The target was a transglutaminase-like enzyme from Methanobacteriaceae, predicted to be a cysteine protease, and the sequence used may be one domain of it. Its site consisted mostly of loops, with a few strand residues alongside.

Target sequence: MLSLIQKDDLNVYLEHSEVVDYNNPEIQLKARELAQGLEQIEMAKAIYHFVRDEIHHSLDIGSDMVTCRASEVLKEGHGLCFAKSNLLASLLRFMDIPTGFCYQSLIHEDGFVLHGLNAVYLDGGWFRLDARGNRADVDAQFSMDNESLAFYPLEEGEKDYPYIFSQPDKEVLKILIASKSPEEVMTNLPQILNE

Starting minibinder, 92 residues: MMTEEEAREKLEEIFDKYGISEDERELIREAFFSAWKYGERADENENILKRFVKGFRDLLILMENLGLEDEAQREILKLLRRAPGIDKKRVI

Co-folded model of the target and the binder:
Amino acid sequence: MLSLIQKDDLNVYLEHSEVVDYNNPEIQLKARELAQGLEQIEMAKAIYHFVRDEIHHSLDIGSDMVTCRASEVLKEGHGLCFAKSNLLASLLRFMDIPTGFCYQSLIHEDGFVLHGLNAVYLDGGWFRLDARGNRADVDAQFSMDNESLAFYPLEEGEKDYPYIFSQPDKEVLKILIASKSPEEVMTNLPQILNE
Amino acid sequence: MMTEEEAREKLEEIFDKYGISEDERELIREAFFSAWKYGERADENENILKRFVKGFRDLLILMENLGLEDEAQREILKLLRRAPGIDKKRVI
């Protein structure tokens, strides 16, 4: 089990920002709908399932649009893993659940590519959640007992970064904003996190 | 391509390296080779691949609950992914 490293004070993981834009009314309305009548763990689970299952992965549906900002992801109904992690953080943070950003470096074709996911603070501990979206070879689950992610960085050169960042990686954001297609994002992503 | 016999030999080497008890080995062998058989054919269709993925997760959960060292778990899971029908290439 990877020991996660909290990089900032806990309250920083509740902040909104330009891309974690939960001051947006549509984000707030959706979060309230999903959380209605639920306690903290069950609302986190419901919100996770919404992002995992109802927000499509852009490459899975063949979209030629790159989303980034959480409100944009919600409106368009799709995003790459990084964009989906912006939406998940926005919905959870609005409901007072501290939520961070985590990364893996994974084998992809002839090199490595970053994969983005989240961590949530529940019952006094951090748990990683991967809302990428499930398919035949991906079976990510909500679990506070046995971590169940979309991918496992087991191969030579792959990395499972232990850091829980309070903000999305800046280089990844630049690439999301600058790119004209999801394929262009995948081509331009860094292979590892900058240290 | 790694054969089942080669995988069995390598799995026993991992068990020896980490001092895994015989009761634990029996449980892990059963879960490992149940998943391995789906992995051998996982390139044939989506349903076989799904069964492999479930078997992979079930093995991970088993080893976590048994309290195996993280490095032992990683080596065993890495070995399972060597099954002939498993493509290491990914789409994020």

The binder's helix 3 lay against target Ala136, Asp137, Asp139, Asn146 and Tyr152, while helix 4 met target Met1 and Leu154. Its C-terminal tail reached target Leu106, Val113, His115 and Phe151.

Nothing was measured in the lab, so every structure and outcome here was computed. All substitutions were in the binder, and each variant was compared with the parent sequence, the best design up to that point.

## Variant 1

K17E, I61D, E64M and K89Q were combined. Ile61 had packed on target Asn146, Glu64 had grazed Met1 and Asn146, Lys89 had grazed Glu109, and Lys17 had no steady partner. The variant underperformed badly in silico, with no reliable pose. The added negative charge may have suited this acidic site poorly, though no single cause could be identified.

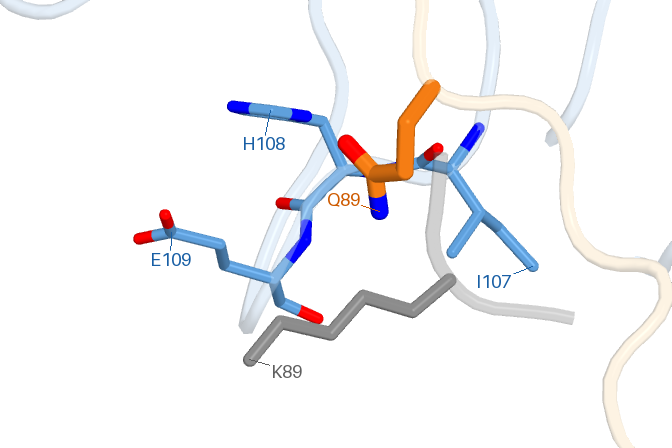
K89Q overlaid on the parent's pose near target Ile107, His108 and Glu109, with the old side chain gray, the new one orange and target residues blue. In every panel, a dashed line is a polar contact in that particular model; some don't hold up in repeat predictions, and the text doesn't count them.

## Variant 2

E64T and R74N replaced a glutamate that brushed target Met1 and Asn146 and an arginine resting on Leu154. Performance in silico was essentially unchanged. Thr64 still brushed Met1 and Asn74 still met Leu154, suggesting that neither long charged side chain was essential.

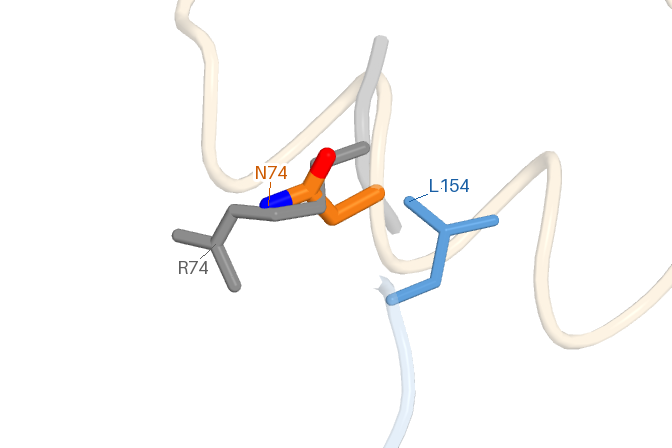
R74N beside target Leu154.

## Variant 3

This variant carried L49A, F56L, D70E and I92S. Leu49 had touched target Ala136 and Asp137, Phe56 had covered Tyr152 and Leu154, and Asp70 had hydrogen-bonded to the Met1 backbone. Ile92 had nestled among target Leu106, Val113, His115 and Phe151. In silico, the variant fell far below the parent sequence. It had no dependable placement, plausibly because three hydrophobic side chains shrank or turned polar at once.

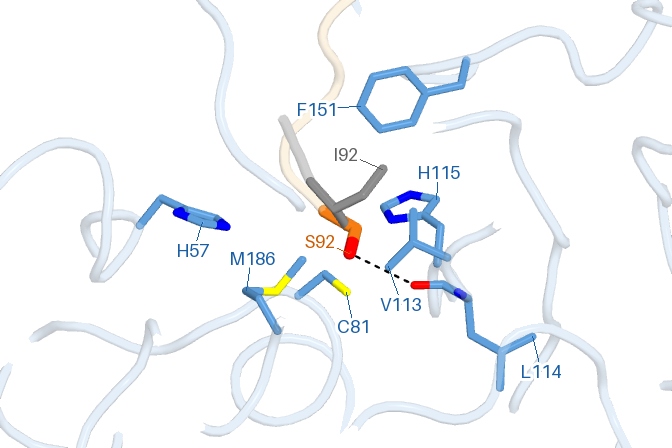
I92S with target His57, Val113, His115 and Phe151.

## Variant 4

I61A shortened the contact with target Asn146. R90A removed an arginine that packed on target Phe151, formed a salt bridge with Glu158 and hydrogen-bonded to His108 and Tyr152. The variant matched the parent sequence in silico. Ala61 still reached Asn146, but Ala90 only skimmed Ile107 and His108, and binder Ile92 lost much of its packing. New contacts, from binder Arg57 to target Ser148 and from Ile92 to Arg132, may have compensated.

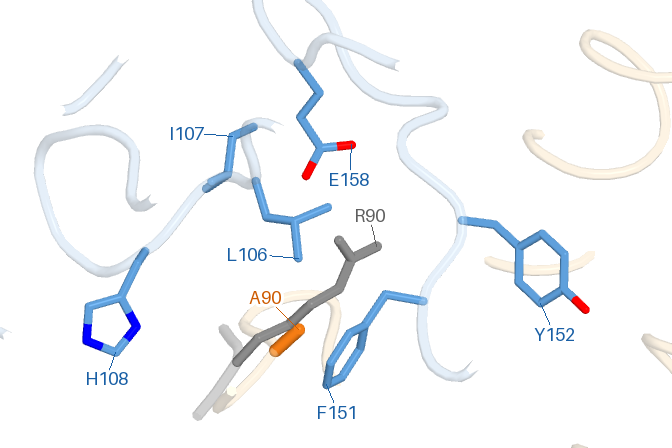
R90A with target His108, Phe151, Tyr152 and Glu158.

## Variant 5

L49Y and N65S altered a leucine lying on target Ala136 and Asp137 and an asparagine at the fringe of Asn146. The pair underperformed heavily in silico, yielding no trustworthy complex. A tyrosine ring may have fitted the loop less well than leucine, although its effect was not separated from the serine's.

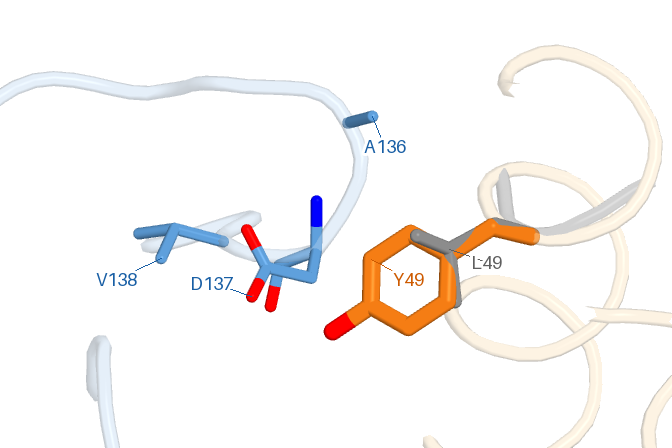
L49Y superimposed on the parent's pose at target Ala136, Asp137 and Val138.

## Variant 6

K50R, V53I, I61S and R90G were made together. Lys50, Val53 and Ile61 had touched target Ala136, Asp137 and Asn146 respectively, and Arg90 had spanned His108, Phe151, Tyr152 and Glu158. The result was severe underperformance in silico, without a settled pose. Since alanine had been tolerated at 90, loss of the arginine seemed an incomplete explanation. Glycine's flexibility or extra bulk at 50 and 53 could have contributed.

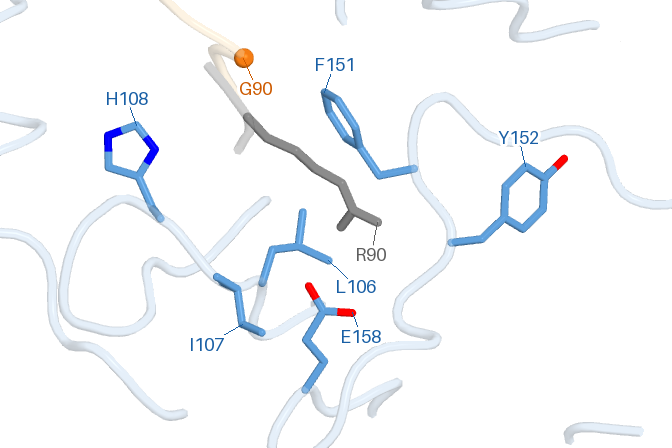
R90G with target His108, Phe151, Tyr152 and Glu158.

## Variant 7

R90K and I92M changed the tail, where Arg90 paired with target Glu158 and Ile92 sat against Leu106, Val113, His115 and Phe151. This variant underperformed in silico. Lys90 made no lasting contact despite keeping the charge. Met92 packed on His115 and Met186 and bonded through its backbone to Arg132, but left the other three hydrophobic partners. Isoleucine's branched shape probably fitted that pocket better.

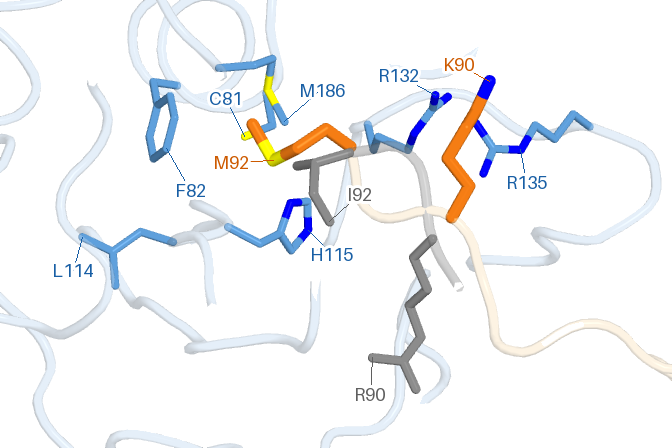
I92M and R90K with target His115, Arg132, Arg135 and Met186.

## Variant 8

V53K and L77F enlarged a valine packed on target Asp137 and a leucine that just reached Leu154. The parent sequence far outperformed this variant in silico, and no convincing pose emerged. Although lysine could in principle pair with the nearby aspartates, either larger side chain may have lacked room.

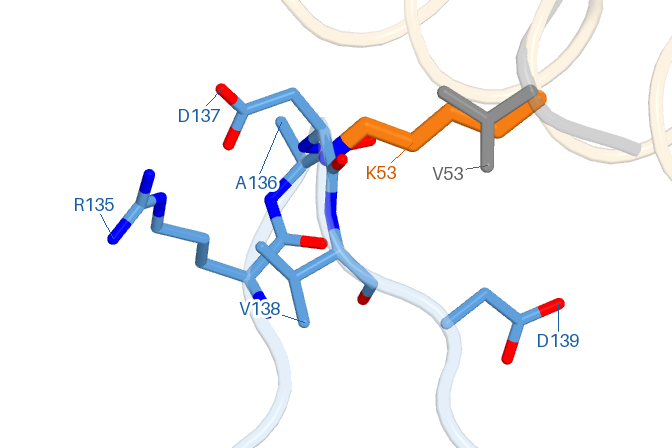
V53K overlaid on the parent's pose beside target Arg135 through Asp139.

## Variant 9

V53A and R81A trimmed the valine on target Asp137 and an arginine that lay on Leu154 and hydrogen-bonded to the Tyr152 backbone. In silico the variant underperformed sharply, and its placement was uncertain. Removing contacts from both helices at once was a plausible cause.

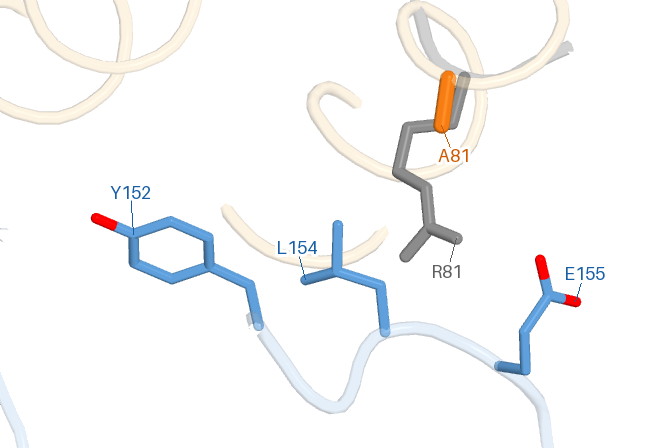
R81A with target Tyr152, Leu154 and Glu155.

## Variant 10

D70Q replaced the aspartate bonded to target Met1, and I92A cut back the isoleucine among Leu106, Val113, His115 and Phe151. The combination underperformed in silico. Gln70 preserved the Met1 contacts, whereas Ala92 had only backbone hydrogen bonds, to Arg132 and Arg135. Binder Arg90 also lost its bond to target Tyr152. The emptied hydrophobic pocket was the likeliest explanation.

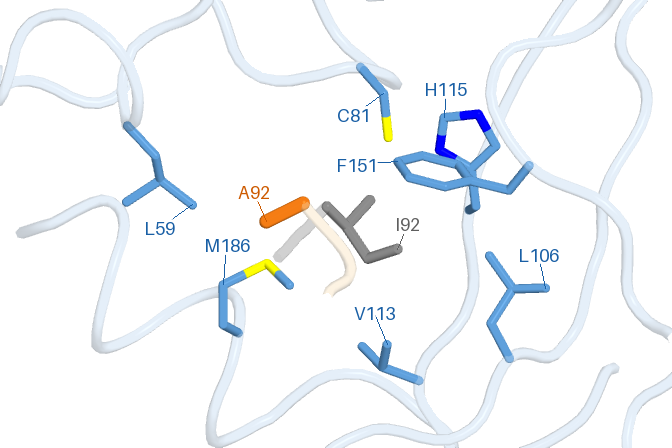
I92A with target Leu106, Val113, His115 and Phe151.

## Variant 11

The substitutions were E46F, L49F, R74M and K89A. Glu46 and Leu49 had shared target Ala136, with Leu49 also on Asp137, while Arg74 had met Leu154 and Lys89 had skimmed Glu109. A large drop in silico followed, with no credible binding mode. Two aromatic rings may have crowded the Ala136 loop, though the other changes could not be excluded.

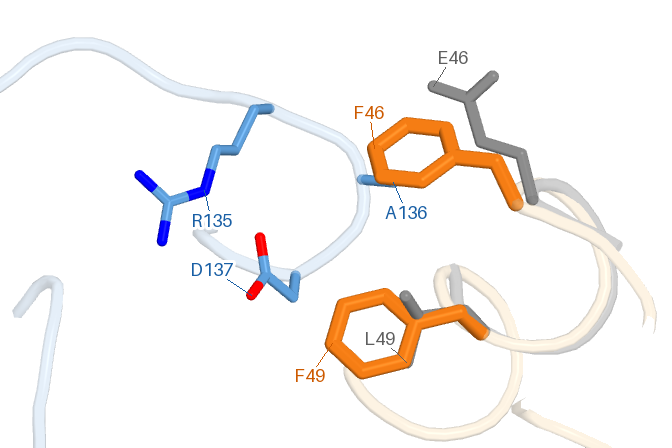
L49F and E46F placed on the parent's pose near target Arg135, Ala136 and Asp137.

## Variant 12

I61N and V91K introduced polar side chains where Ile61 packed on target Asn146 and Val91 bonded through its backbone to Arg135. The variant outperformed the parent sequence in silico and took its place. Both contacts persisted. Binder Arg90 gained target Leu106, while Ile92 traded His115 for His108 and added a backbone bond to Arg132. A better-seated tail, or an amide facing the polar Asn146, may have helped, but the two effects were not separated.

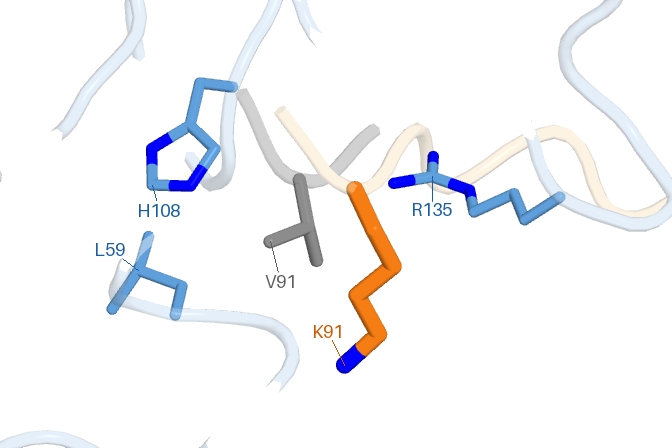
V91K with target Leu59, His108 and Arg135.

## Variant 13

R41K, E64Q, K78R and R81M came next. Arg41 had no regular partner, Glu64 grazed target Met1 and Asn146, and Lys78 grazed Leu154, Glu155 and Glu156. Arg81 lay on Leu154 and bonded to the Tyr152 backbone. The variant and the parent sequence were level in silico. Arg78 bonded to the Leu154 backbone and packed on Leu154 and Glu155, while Met81 scarcely reached Leu154. The gain and loss may have cancelled.

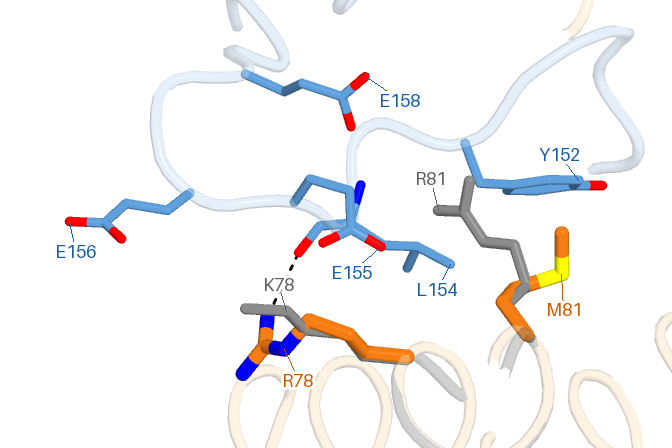
K78R and R81M with target Tyr152, Leu154 and Glu155.

## Variant 14

E64M and K91N changed the light contact with target Met1 and Asn146 and the lysine whose backbone bonded to Arg135. They made no appreciable difference in silico. Met64 stayed peripheral, and Asn91 packed on Arg135 and hydrogen-bonded to Arg132 and Asp137. Binder Ile92 regained His115 but lost His108 and Arg132, so the tail apparently exchanged one set of contacts for a comparable one.

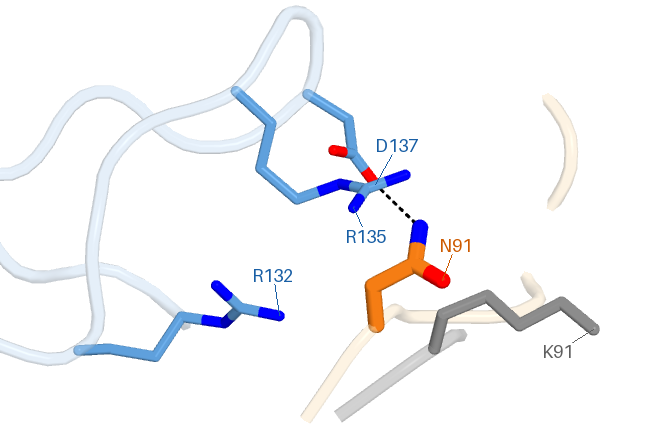
K91N with target Arg132, Arg135 and Asp137.

## Variant 15

K50A and L60H replaced residues packed on target Ala136 and Tyr152 respectively. Together they underperformed in silico. Ala50 made only faint contact with Ala136, and His60 remained on Tyr152. A polar imidazole may have been a poorer partner for the tyrosine ring than leucine, although the contacts did not settle this.

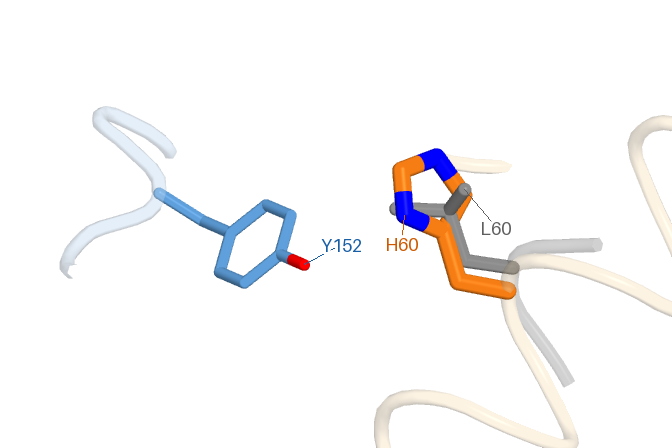
L60H against target Tyr152.

## Variant 16

K50A, V53T, K78R and K89E were combined. Lys50 had rested on target Ala136 and Val53 on Asp137, Lys78 had brushed Leu154 through Glu156, and Lys89 had no stable contact. This set outperformed in silico and became the parent sequence.

Thr53 hydrogen-bonded to the Ala136 backbone and packed along Asp137, Val138 and Asp139. Arg78 again engaged Leu154 and Glu155, Ala50 packed on Ala136, and Glu89 brushed Glu109. Binder Asn65 gained a hydrogen bond to target Asn146, and Arg57 packed on Asp139. Threonine offered valine's size plus a hydroxyl, an appealing explanation that was never tested alone. The presence of K50A here also pointed to L60H as the likelier liability in variant 15.

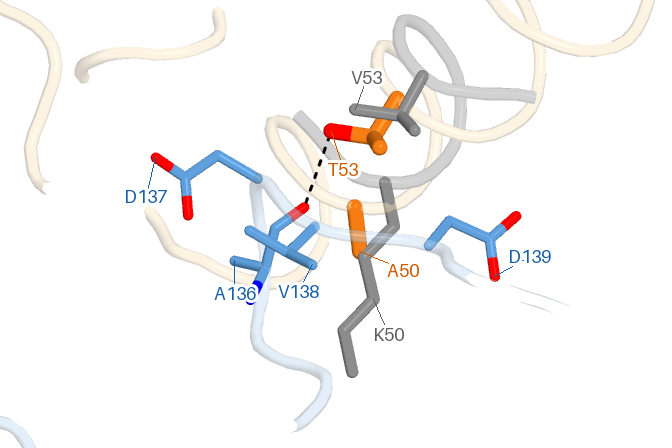
V53T and K50A along target Ala136 through Asp139.

## Variant 17

This variant introduced L49R, F56L, L60F and R81H. Leu49 had packed on target Ala136 and Asp137, Phe56 on Tyr152 and Leu154, and Leu60 on Tyr152. Arg81 now lay on Leu154 and formed a salt bridge with Glu155. The variant underperformed by a wide margin in silico. Arg49 and Phe60 kept the old partners, but Leu56 lost Leu154, and His81 only grazed it and lacked the salt bridge. Weaker coverage of Leu154 and Glu155 probably contributed.

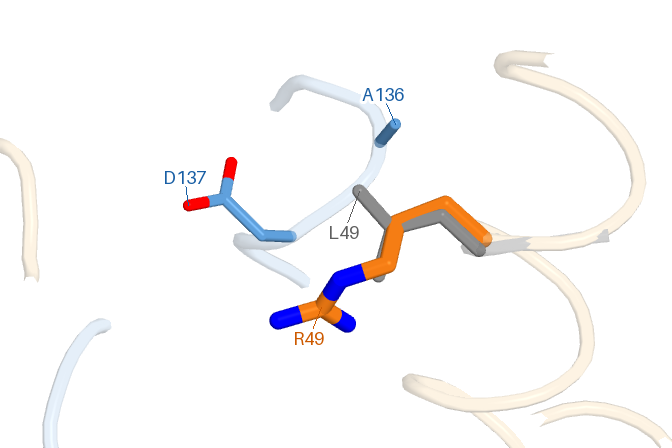
L49R beside target Ala136 and Asp137.

## Variant 18

R57E, L60F, R74D and E89K were made together. Arg57 had formed a salt bridge with target Asp139, Leu60 had packed on Tyr152, Arg74 had rested on Leu154, and Glu89 had brushed Glu109. Underperformance in silico was pronounced, and no pose could be trusted. Repulsion between Glu57 and Asp139 was a likely factor, possibly compounded by Asp74 and the ring at 60.

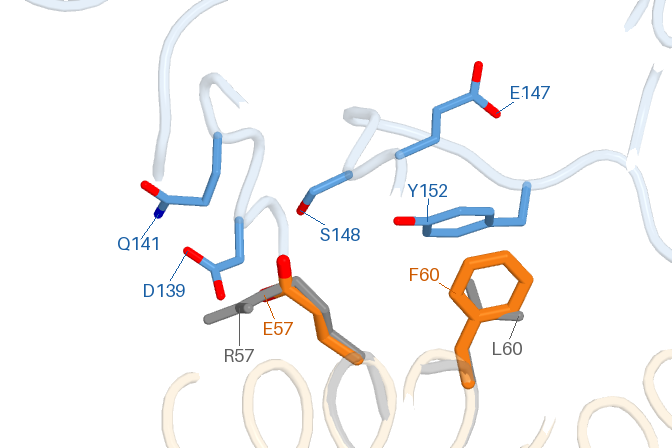
R57E and L60F overlaid on the parent's pose near target Asp139, Glu147, Ser148 and Tyr152.

## The resulting design

Variant 16 was the best overall, carrying I61N and V91K from variant 12 along with K50A, V53T, K78R and K89E. It far outperformed the starting design in silico, and its interface was confidently predicted.

Final sequence: MMTEEEAREKLEEIFDKYGISEDERELIREAFFSAWKYGERADENENILARFTKGFRDLLNLMENLGLEDEAQREILRLLRRAPGIDKERKI

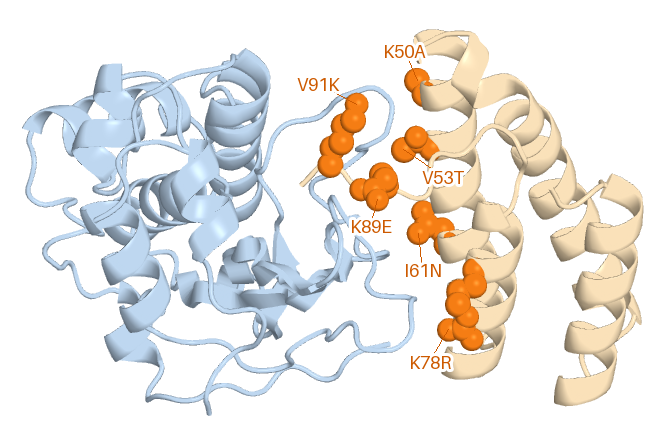
The final complex, with the target pale blue, the binder pale orange and side chains that differ from the start shown as orange spheres.

## What the predictions favored

Because substitutions always came in groups, these preferences were inferences. Along target Ala136 to Asp139, the predictions favored leucine at binder position 49, a compact hydrogen-bonding threonine at 53 and arginine at 57 to pair with Asp139. Alanine sufficed at 50, and asparagines at 61 and 65 suited target Asn146.

Target Tyr152 and Leu154 were best covered by binder Phe56 and Leu60, with arginines at 78, 81 and 82 engaging Glu155. In the tail, isoleucine at 92 was favored for the pocket formed by target Leu106, Val113 and Phe151. Binder Arg90 paired with target Glu158 but was replaceable in one variant, and positions 64 and 91 accepted varied side chains.

The changes to avoid were those seen only in underperforming variants: replacing Leu49, Phe56 or Ile92, putting a ring at 60, making 53 larger or smaller, and placing acidic residues at 57, 61 or 74 against this already acidic surface.